User: A tyrosine stands on a helix of my target, a DUF4258 domain-containing protein from a Candidatus Melainabacteria bacterium. How does this nanobody meet it?

Target: MDFSSIDFRLHAVQRMYERGITTVDVKEVMKNGKIIEQYLDDKPFPSYLISGFINEKSLHIVVAIDNKTKKAIIITVYEPDPKLWQAGFEKRR

Starting nanobody: QVQLQESGGGLVQPGGSLRLSCAASGSTSSIILTGWYRQVPGKERELVATITDDGITAFADSARGRFTISRGNAKNTVYLQMNNLKPEDTAVYYCWSKSSGGGLSSTWGQGTQVTVSS

The two are predicted to dock like this:
């Protein structure tokens, strides 16, 4: 995953701040998180699911990469549901 | 508590420009997100643009490429620069902010009318 800047979709910012997730939190997970799924056929750009932690809170980020501009576009951010994800939040149940 | 006051609305011809201002007062250091909504009578308010406390901006598709959002030098005023205005941009524009102090809370301004007509 190759990018030099991070942009946010408007509704991603709105939903993040409704849940107390900030752009600083997202940037930290983008820097130190792990790609756990890839959706290379997504249009217009391939997308990825990133898993990481802020303190003890697990976050998942769906990001699209515009390879021409090297721009990462944050599509959605959420706290993964433990009913759907194994402990560690990297593998689906 | 935070108070918001909008200004800069008015009547403009298609293709023209306006700059809206949102002046914040009170507990302004607790503001983590500022944005602009607009409302056409009979419709729900539409989020148009946001700016975070660290300067990250985002725009609705209808505004991208024509509008910019910025923060003034003193950081208590947010501007929406609207260029190449169209009749469809006619609405009451509301400044809105979200604050983190004492829990997440939201504040609205009273609105400023923007009218785009020939």
């Amino acid at each position: 995953m190759d990018f030099s800047s991070i942009d946010f979709r408007l509704h991603a910012v709105q939903r993040m701040y409704e849940r107390g997730i900030t752009t600083v939190d997202v940037k930290e997970v983008m820097k130190n998180g792990k790609i756990i799924e890839q959706y290379l056929d997504d249009k217009p750009f391939p997308s990825y699911l990133i898993s990481g932690f802020i303190n003890e809170k697990s976050l998942h980020i769906v990001v699209a990469i515009d390879n021409k501009t090297k721009k990462a576009i944050i599509i959605t951010v959420y706290e993964p549901d433990p009913k759907l994800w194994q402990a560690g939040f990297e593998k689906r149940r | 508590q935070v108070q918001l006051q909008e200004s800069g609305g008015g009547l403009v011809q298609p293709g023209g420009s306006l700059r809206l201002s949102c002046a914040a007062s009170g507990s302004t250091s607790s503001i983590i997100l500022t944005g602009w909504y607009r409302q056409v009578p009979g419709k729900e308010r539409e989020l148009v643009a946001t700016i975070t406390d660290d300067g990250i901006t985002a725009f609705a598709d209808s505004a991208r490429g024509r509008f910019t959002i910025s923060r003034g030098n003193a950081k208590n005023t947010v501007y929406l620069q609207m260029n190449n205005l169209k009749p469809e941009d006619t609405a009451v524009y509301y400044c809105w902010s979200k604050s983190s102090g004492g829990g997440l809370s939201s504040t609205w301004g009273q609105g400023t009318q923007v009218t785009v007509s020939s």

Reply: All structures and binding outcomes here are computed, not measured. With each chain numbered sequentially, the nanobody's Ile32, Leu33, Thr52 and Lys98 surround that target residue, Tyr17. CDR2 also reaches the target's Phe8, Leu10, Thr23 and Lys27, while framework Leu47 covers target Leu10 and Gln14. This design is our initial reference.

User: In the nanobody, what about leucine 33 to aspartate with threonine 50 to tryptophan? Leu33 rests on target Val13 and Tyr17, and Thr50 on Leu10.

Reply: The mutant is predicted to bind worse and has no reliable pose. Charge against a hydrophobic patch, or tryptophan's bulk, could be responsible.

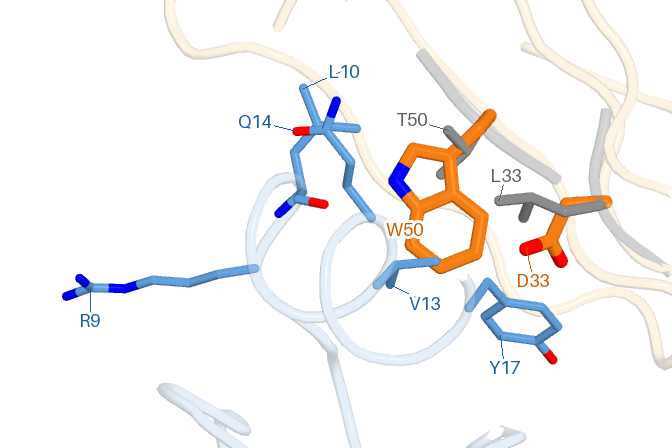
Leucine 33 to aspartate and threonine 50 to tryptophan, overlaid on the reference pose near target Leu10, Val13 and Tyr17, with old side chains gray, new ones orange and target residues blue. In every panel, a dashed line is a polar contact in that particular model; the description keeps to bonds found in a majority of the models.

User: And aspartate 54 to alanine with phenylalanine 59 to tyrosine? In CDR2, Asp54 hydrogen-bonds to target Thr23 and forms a salt bridge with Lys27; Phe59 grazes Leu10.

Reply: By the model, binding is less likely, and the placement is uncertain. Alanine's side chain can make neither polar bond, a plausible cost.

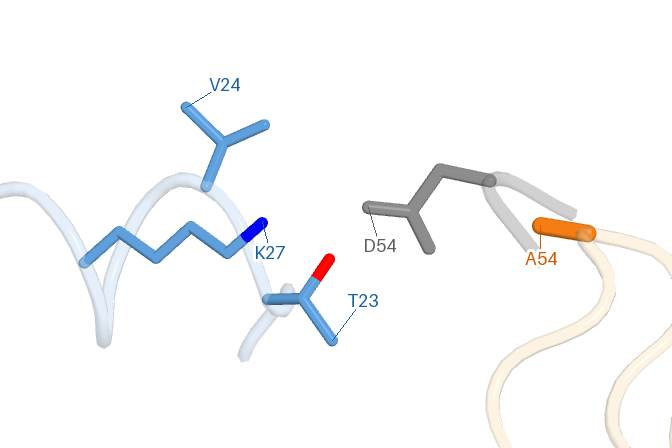
Aspartate 54 to alanine near target Thr23 and Lys27.

User: Take threonine 34 to aspartate, alanine 58 to asparagine and lysine 98 to leucine. Thr34 has no regular partner, Ala58 meets target Leu10, and CDR3's Lys98 meets Tyr17.

Reply: Predicted binding is worse, with no dependable pose. Asparagine may be too large or polar beside target Leu10.

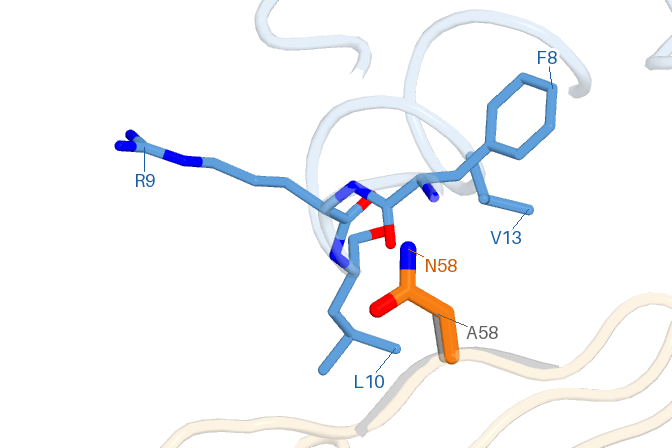
Alanine 58 to asparagine, overlaid near target Phe8 and Leu10.

User: What of isoleucine 32 to leucine, threonine 52 to isoleucine and phenylalanine 59 to leucine? Ile32 and Thr52 flank target Tyr17, while Phe59 skims Leu10.

Reply: This mutant is less likely to bind, by the model, which cannot place it securely. Packing around the tyrosine may depend on exact shape.

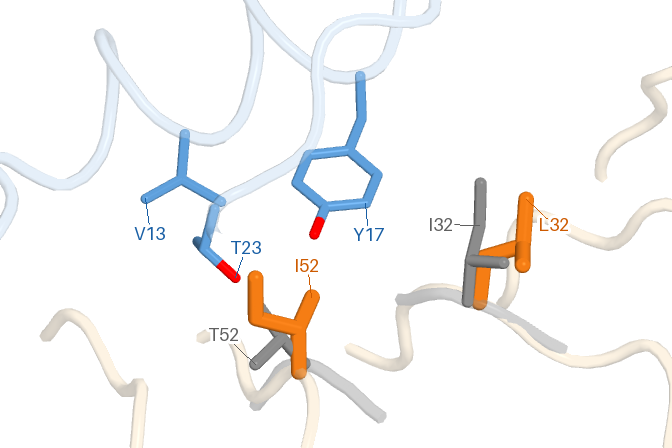
Isoleucine 32 to leucine and threonine 52 to isoleucine, overlaid near target Tyr17.

User: Suppose threonine 52 to isoleucine, beside target Tyr17, comes with isoleucine 56 to asparagine? Ile56 lies against target Phe8, Thr23 and Lys27.

Reply: The pair is predicted to bind worse, without a settled pose. An amide probably suits target Phe8 poorly, though the substitution at 52 could also contribute.

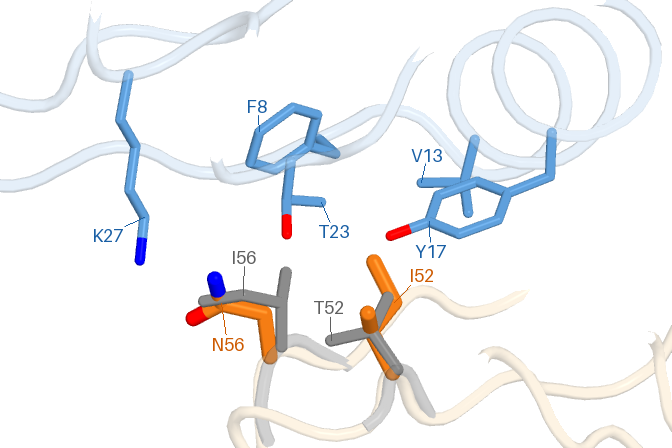
Isoleucine 56 to asparagine and threonine 52 to isoleucine, overlaid near target Phe8, Tyr17 and Thr23.

User: Consider leucine 33 to valine, threonine 52 to valine and aspartate 54 to leucine. The old residues touch target Val13 and Tyr17, Tyr17 alone, and Thr23 and Lys27, respectively.

Reply: The model rates binding less likely and finds no convincing arrangement. Removing both a hydroxyl and a carboxylate may sacrifice useful polar bonding.

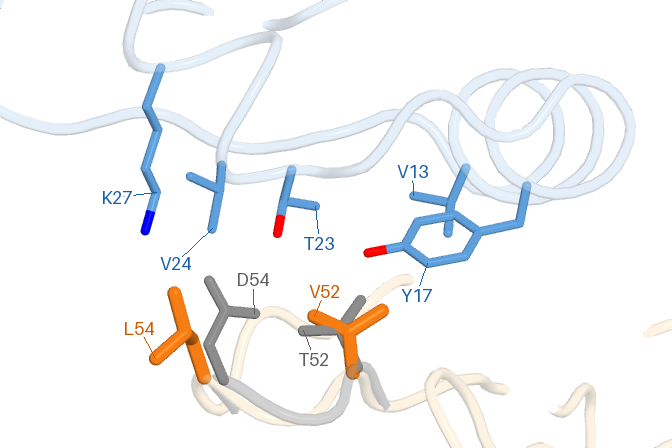
Aspartate 54 to leucine and threonine 52 to valine, overlaid near target Tyr17, Thr23 and Lys27.

User: How about isoleucine 32 to tyrosine, threonine 50 to glutamate and isoleucine 56 to leucine? They currently contact target Tyr17, Leu10, and the Phe8, Thr23 and Lys27 patch, respectively.

Reply: Worse binding is predicted, and the pose is unclear. Glutamate beside the oily target Leu10 is one suspect, crowding at Tyr17 another.

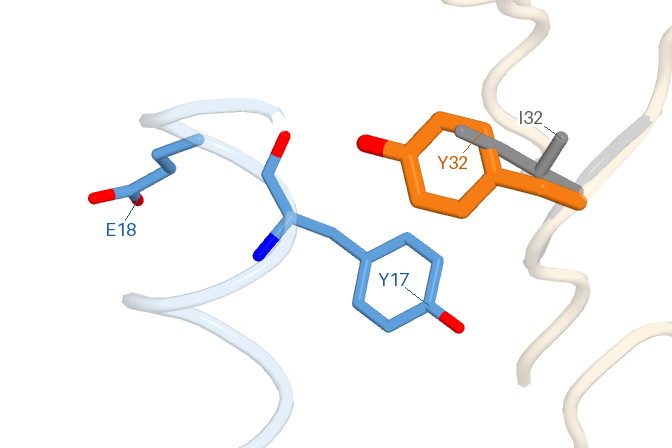
Isoleucine 32 to tyrosine, overlaid near target Tyr17 and Glu18.

User: And isoleucine 56 to valine, phenylalanine 59 to glutamate and leucine 104 to glycine? Ile56 sits on that same patch, Phe59 grazes target Leu10, and CDR3's Leu104 brushes target Tyr17 through Gly20.

Reply: This mutant is predicted to bind better and becomes the reference. Val56 keeps target Phe8 and Thr23 but leaves Lys27, as does Asp54. Glu59 still grazes target Leu10, Gly104 has no steady partner, and Lys98 now only skims Tyr17. These contacts do not explain the gain.

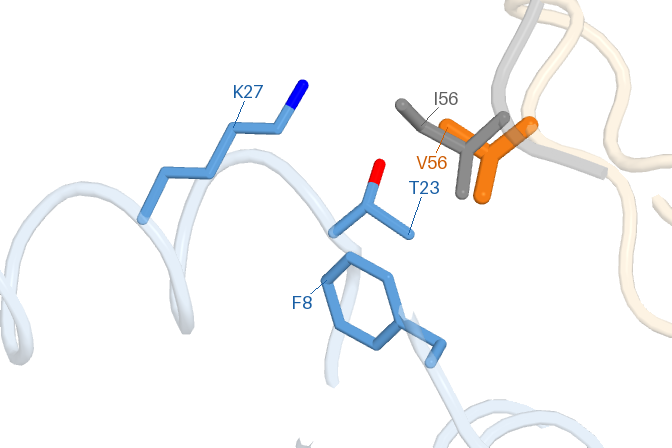
Isoleucine 56 to valine near target Phe8, Thr23 and Lys27.

User: From there, isoleucine 32 to asparagine with aspartate 54 to threonine? Ile32 leans on target Tyr17, and Asp54 hydrogen-bonds to Thr23.

Reply: Binding is far less likely, by the model, with no trustworthy pose. The pair may weaken both the ring's hydrophobic cover and the hydrogen bond.

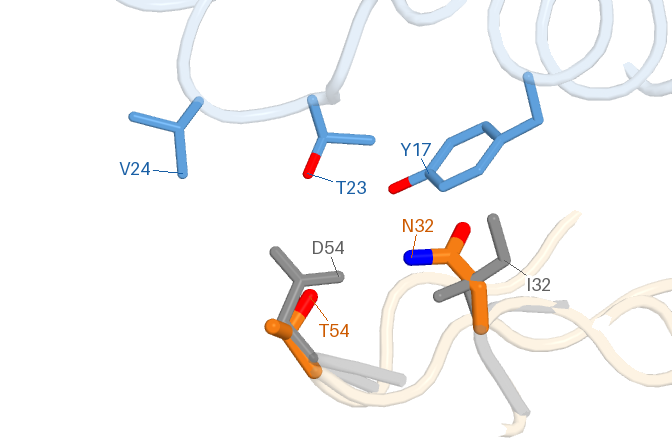
Isoleucine 32 to asparagine and aspartate 54 to threonine, overlaid near target Tyr17 and Thr23.

User: What about threonine 50 to isoleucine, at target Leu10, with aspartate 54 to asparagine, at Thr23?

Reply: The mutant is predicted to bind far worse and has no secure placement. Asparagine nearly matches aspartate's shape, so the charge may matter, but isoleucine could also fit badly.

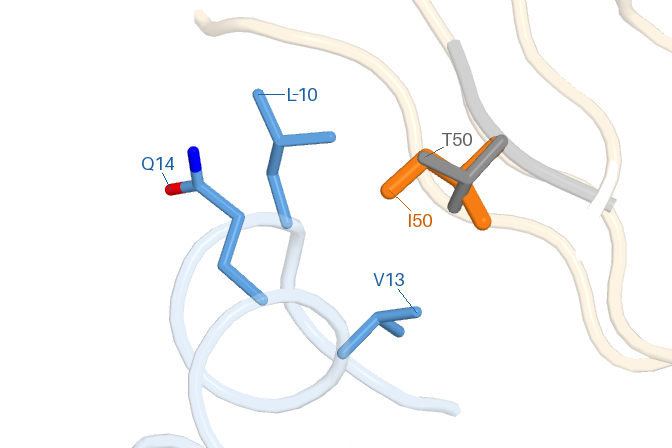
Threonine 50 to isoleucine near target Leu10, Val13 and Gln14.

User: Take valine 56 to tryptophan, alanine 58 to leucine and glutamate 59 to lysine. Val56 touches target Phe8 and Thr23, Ala58 rests on Leu10, and Glu59 grazes it.

Reply: The model makes binding much less likely, leaving the pose unresolved. Two larger side chains may overcrowd the surface, and the charge reversal could add to that cost.

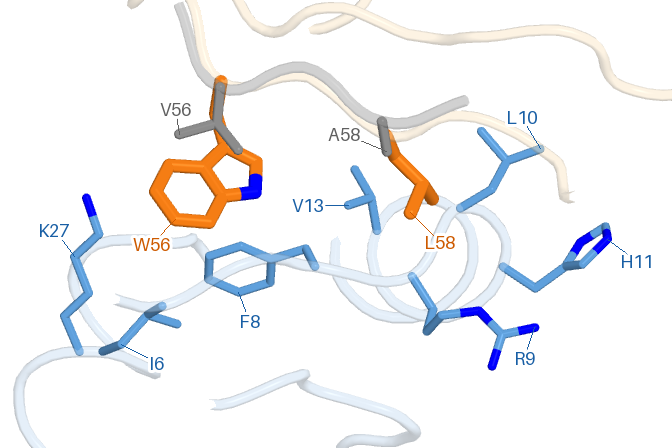
Valine 56 to tryptophan and alanine 58 to leucine, overlaid near target Phe8 and Leu10.

User: And glutamate 59 to phenylalanine, lysine 98 to phenylalanine and glycine 102 to serine? Glu59 skims target Leu10, Lys98 skims Tyr17, and Gly102 has no lasting contact.

Reply: Predicted binding is far worse, with no credible pose. Such faint original contacts offer little explanation.

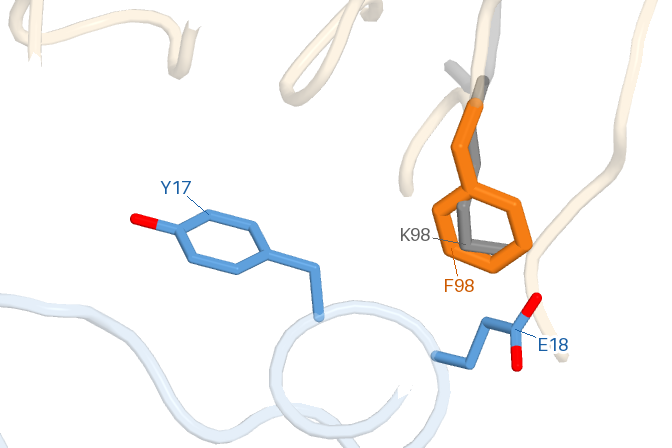
Lysine 98 to phenylalanine near target Tyr17 and Glu18.

User: What of aspartate 53 to proline with aspartate 54 to tyrosine? Asp53 brushes target Tyr17, and Asp54 bonds to Thr23.

Reply: This pair is far less likely to bind, by the model, and its position is uncertain. Proline may distort CDR2, while tyrosine replaces the hydrogen-bonding carboxylate with a bulky ring.

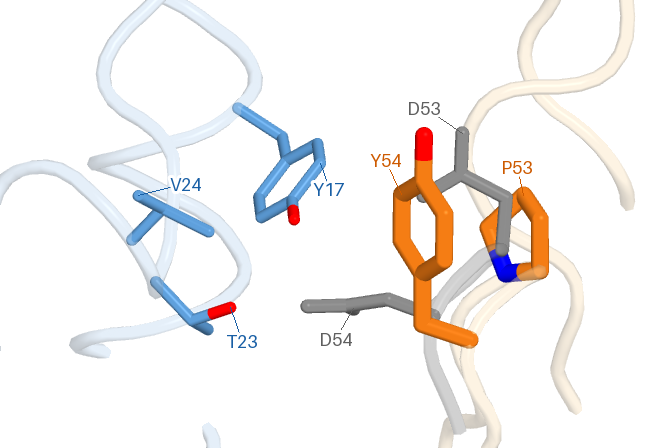
Aspartate 53 to proline and aspartate 54 to tyrosine, overlaid near target Tyr17 and Thr23.

User: In CDR3, serine 100 to threonine with glycine 104 to leucine? Neither old residue touches the target consistently.

Reply: The mutant is predicted to bind worse. Thr100 finds no steady partner, and Leu104 only brushes target Tyr17, Glu18 and Gly20. Glycine's flexibility may suit 104, though neither comparison tests it alone.

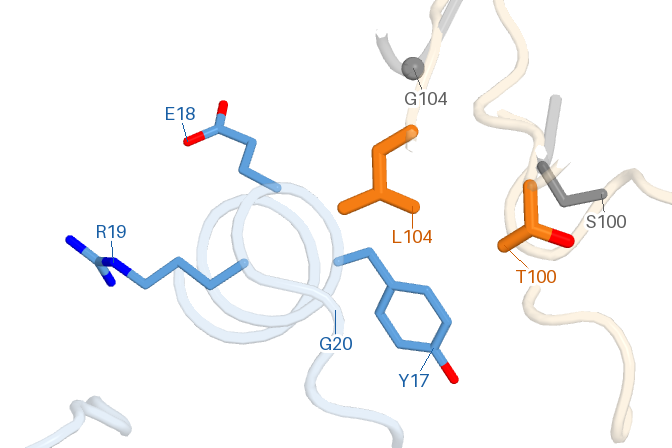
Glycine 104 to leucine and serine 100 to threonine near target Tyr17 through Gly20.

User: How about lysine 98 to proline with glycine 103 to arginine? Lys98 grazes target Tyr17, and Gly103 has no regular contact.

Reply: By the model, this mutant is more likely to bind, so it becomes the reference. Pro98 also grazes target Tyr17, and Arg103 gains no steady partner. Loop shape might be involved, but the contacts give no reason.

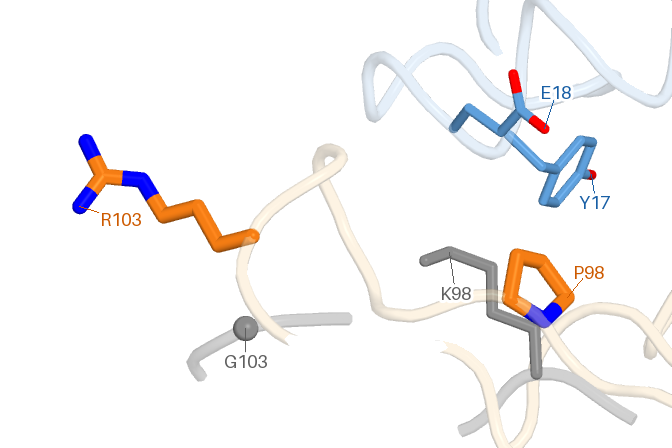
Lysine 98 to proline and glycine 103 to arginine near target Tyr17 and Glu18.

User: Consider valine 56 to leucine, glutamate 59 to tyrosine and glycine 101 to glutamine. Val56 meets target Phe8 and Thr23, Glu59 skims Leu10, and Gly101 skims Tyr17, Glu18 and Gly20.

Reply: Far worse binding is predicted, without a reliable pose. All three side chains grow, so crowding is possible, as is a cost from losing Glu59's charge.

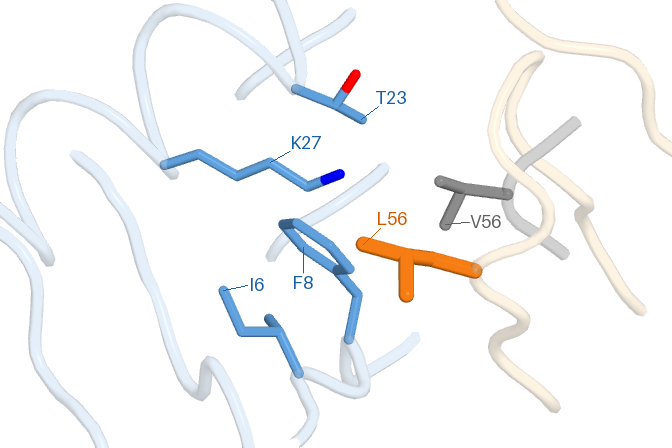
Valine 56 to leucine near target Phe8, Thr23 and Lys27.

User: And threonine 50 to leucine with proline 98 to lysine? Thr50 rests on target Leu10, and Pro98 grazes Tyr17.

Reply: This mutant is predicted to bind better and becomes the reference. Leu50 spans target Leu10, Val13 and Gln14, while Lys98 only skims Tyr17. Asp54 regains its salt bridge to target Lys27, and Leu33 loses Val13. Leucine probably fills this hydrophobic patch more fully, though it is not tested alone. Isoleucine's earlier result may reflect its different branching or the accompanying loss of Asp54.

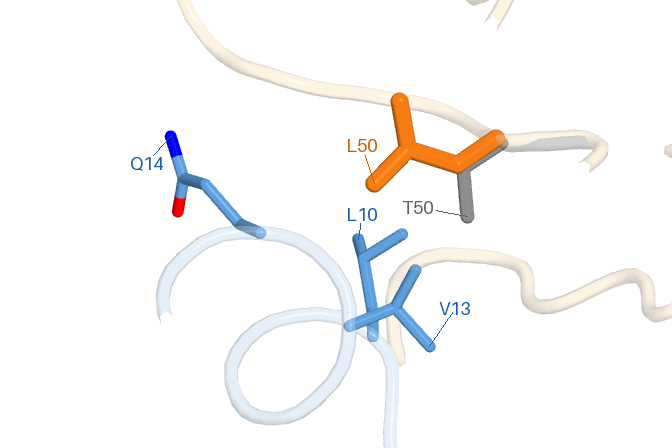
Threonine 50 to leucine near target Leu10, Val13 and Gln14.

User: Which design is best overall?

Reply: That last mutant, which is predicted to bind far better than the start and has a confidently modelled interface. It carries Leu50, Val56, Glu59, Arg103 and Gly104, with Lys98 restored.

Final nanobody: QVQLQESGGGLVQPGGSLRLSCAASGSTSSIILTGWYRQVPGKERELVALITDDGVTAEADSARGRFTISRGNAKNTVYLQMNNLKPEDTAVYYCWSKSSGGRGSSTWGQGTQVTVSS

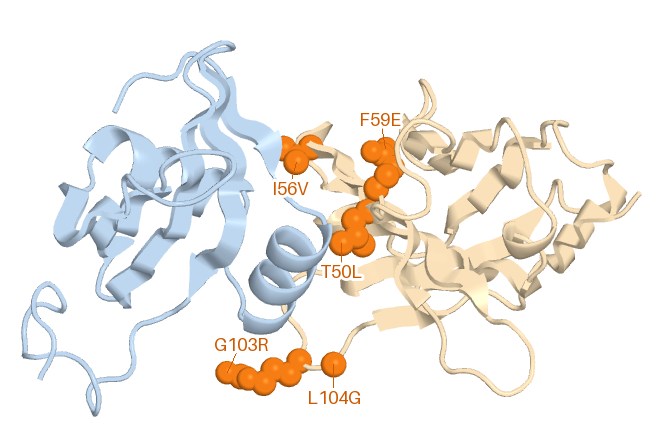
The whole final complex, with the target pale blue, the nanobody pale orange and side chains that differ from the start as orange spheres.

User: So what does this target want from a binder?

Reply: The predictions favor hydrophobic cover with one acidic anchor. The nanobody's Ile32, Leu33 and Thr52 enclose target Tyr17. Leu47, Leu50 and a small Ala58 cover target Leu10, and compact Val56 fits against target Phe8 and Thr23. Asp54 supplies the anchor to target Thr23 and Lys27, and every mutant replacing it is predicted to bind worse. Glu59, Arg103 and Gly104 accompany gains that contacts do not explain.

Since substitutions always come in groups, individual effects remain inferences. With that caution, the predictions argue against charged or amide side chains on the hydrophobic patches, extra bulk at nanobody positions 56 and 58, and giving up the carboxylate at 54.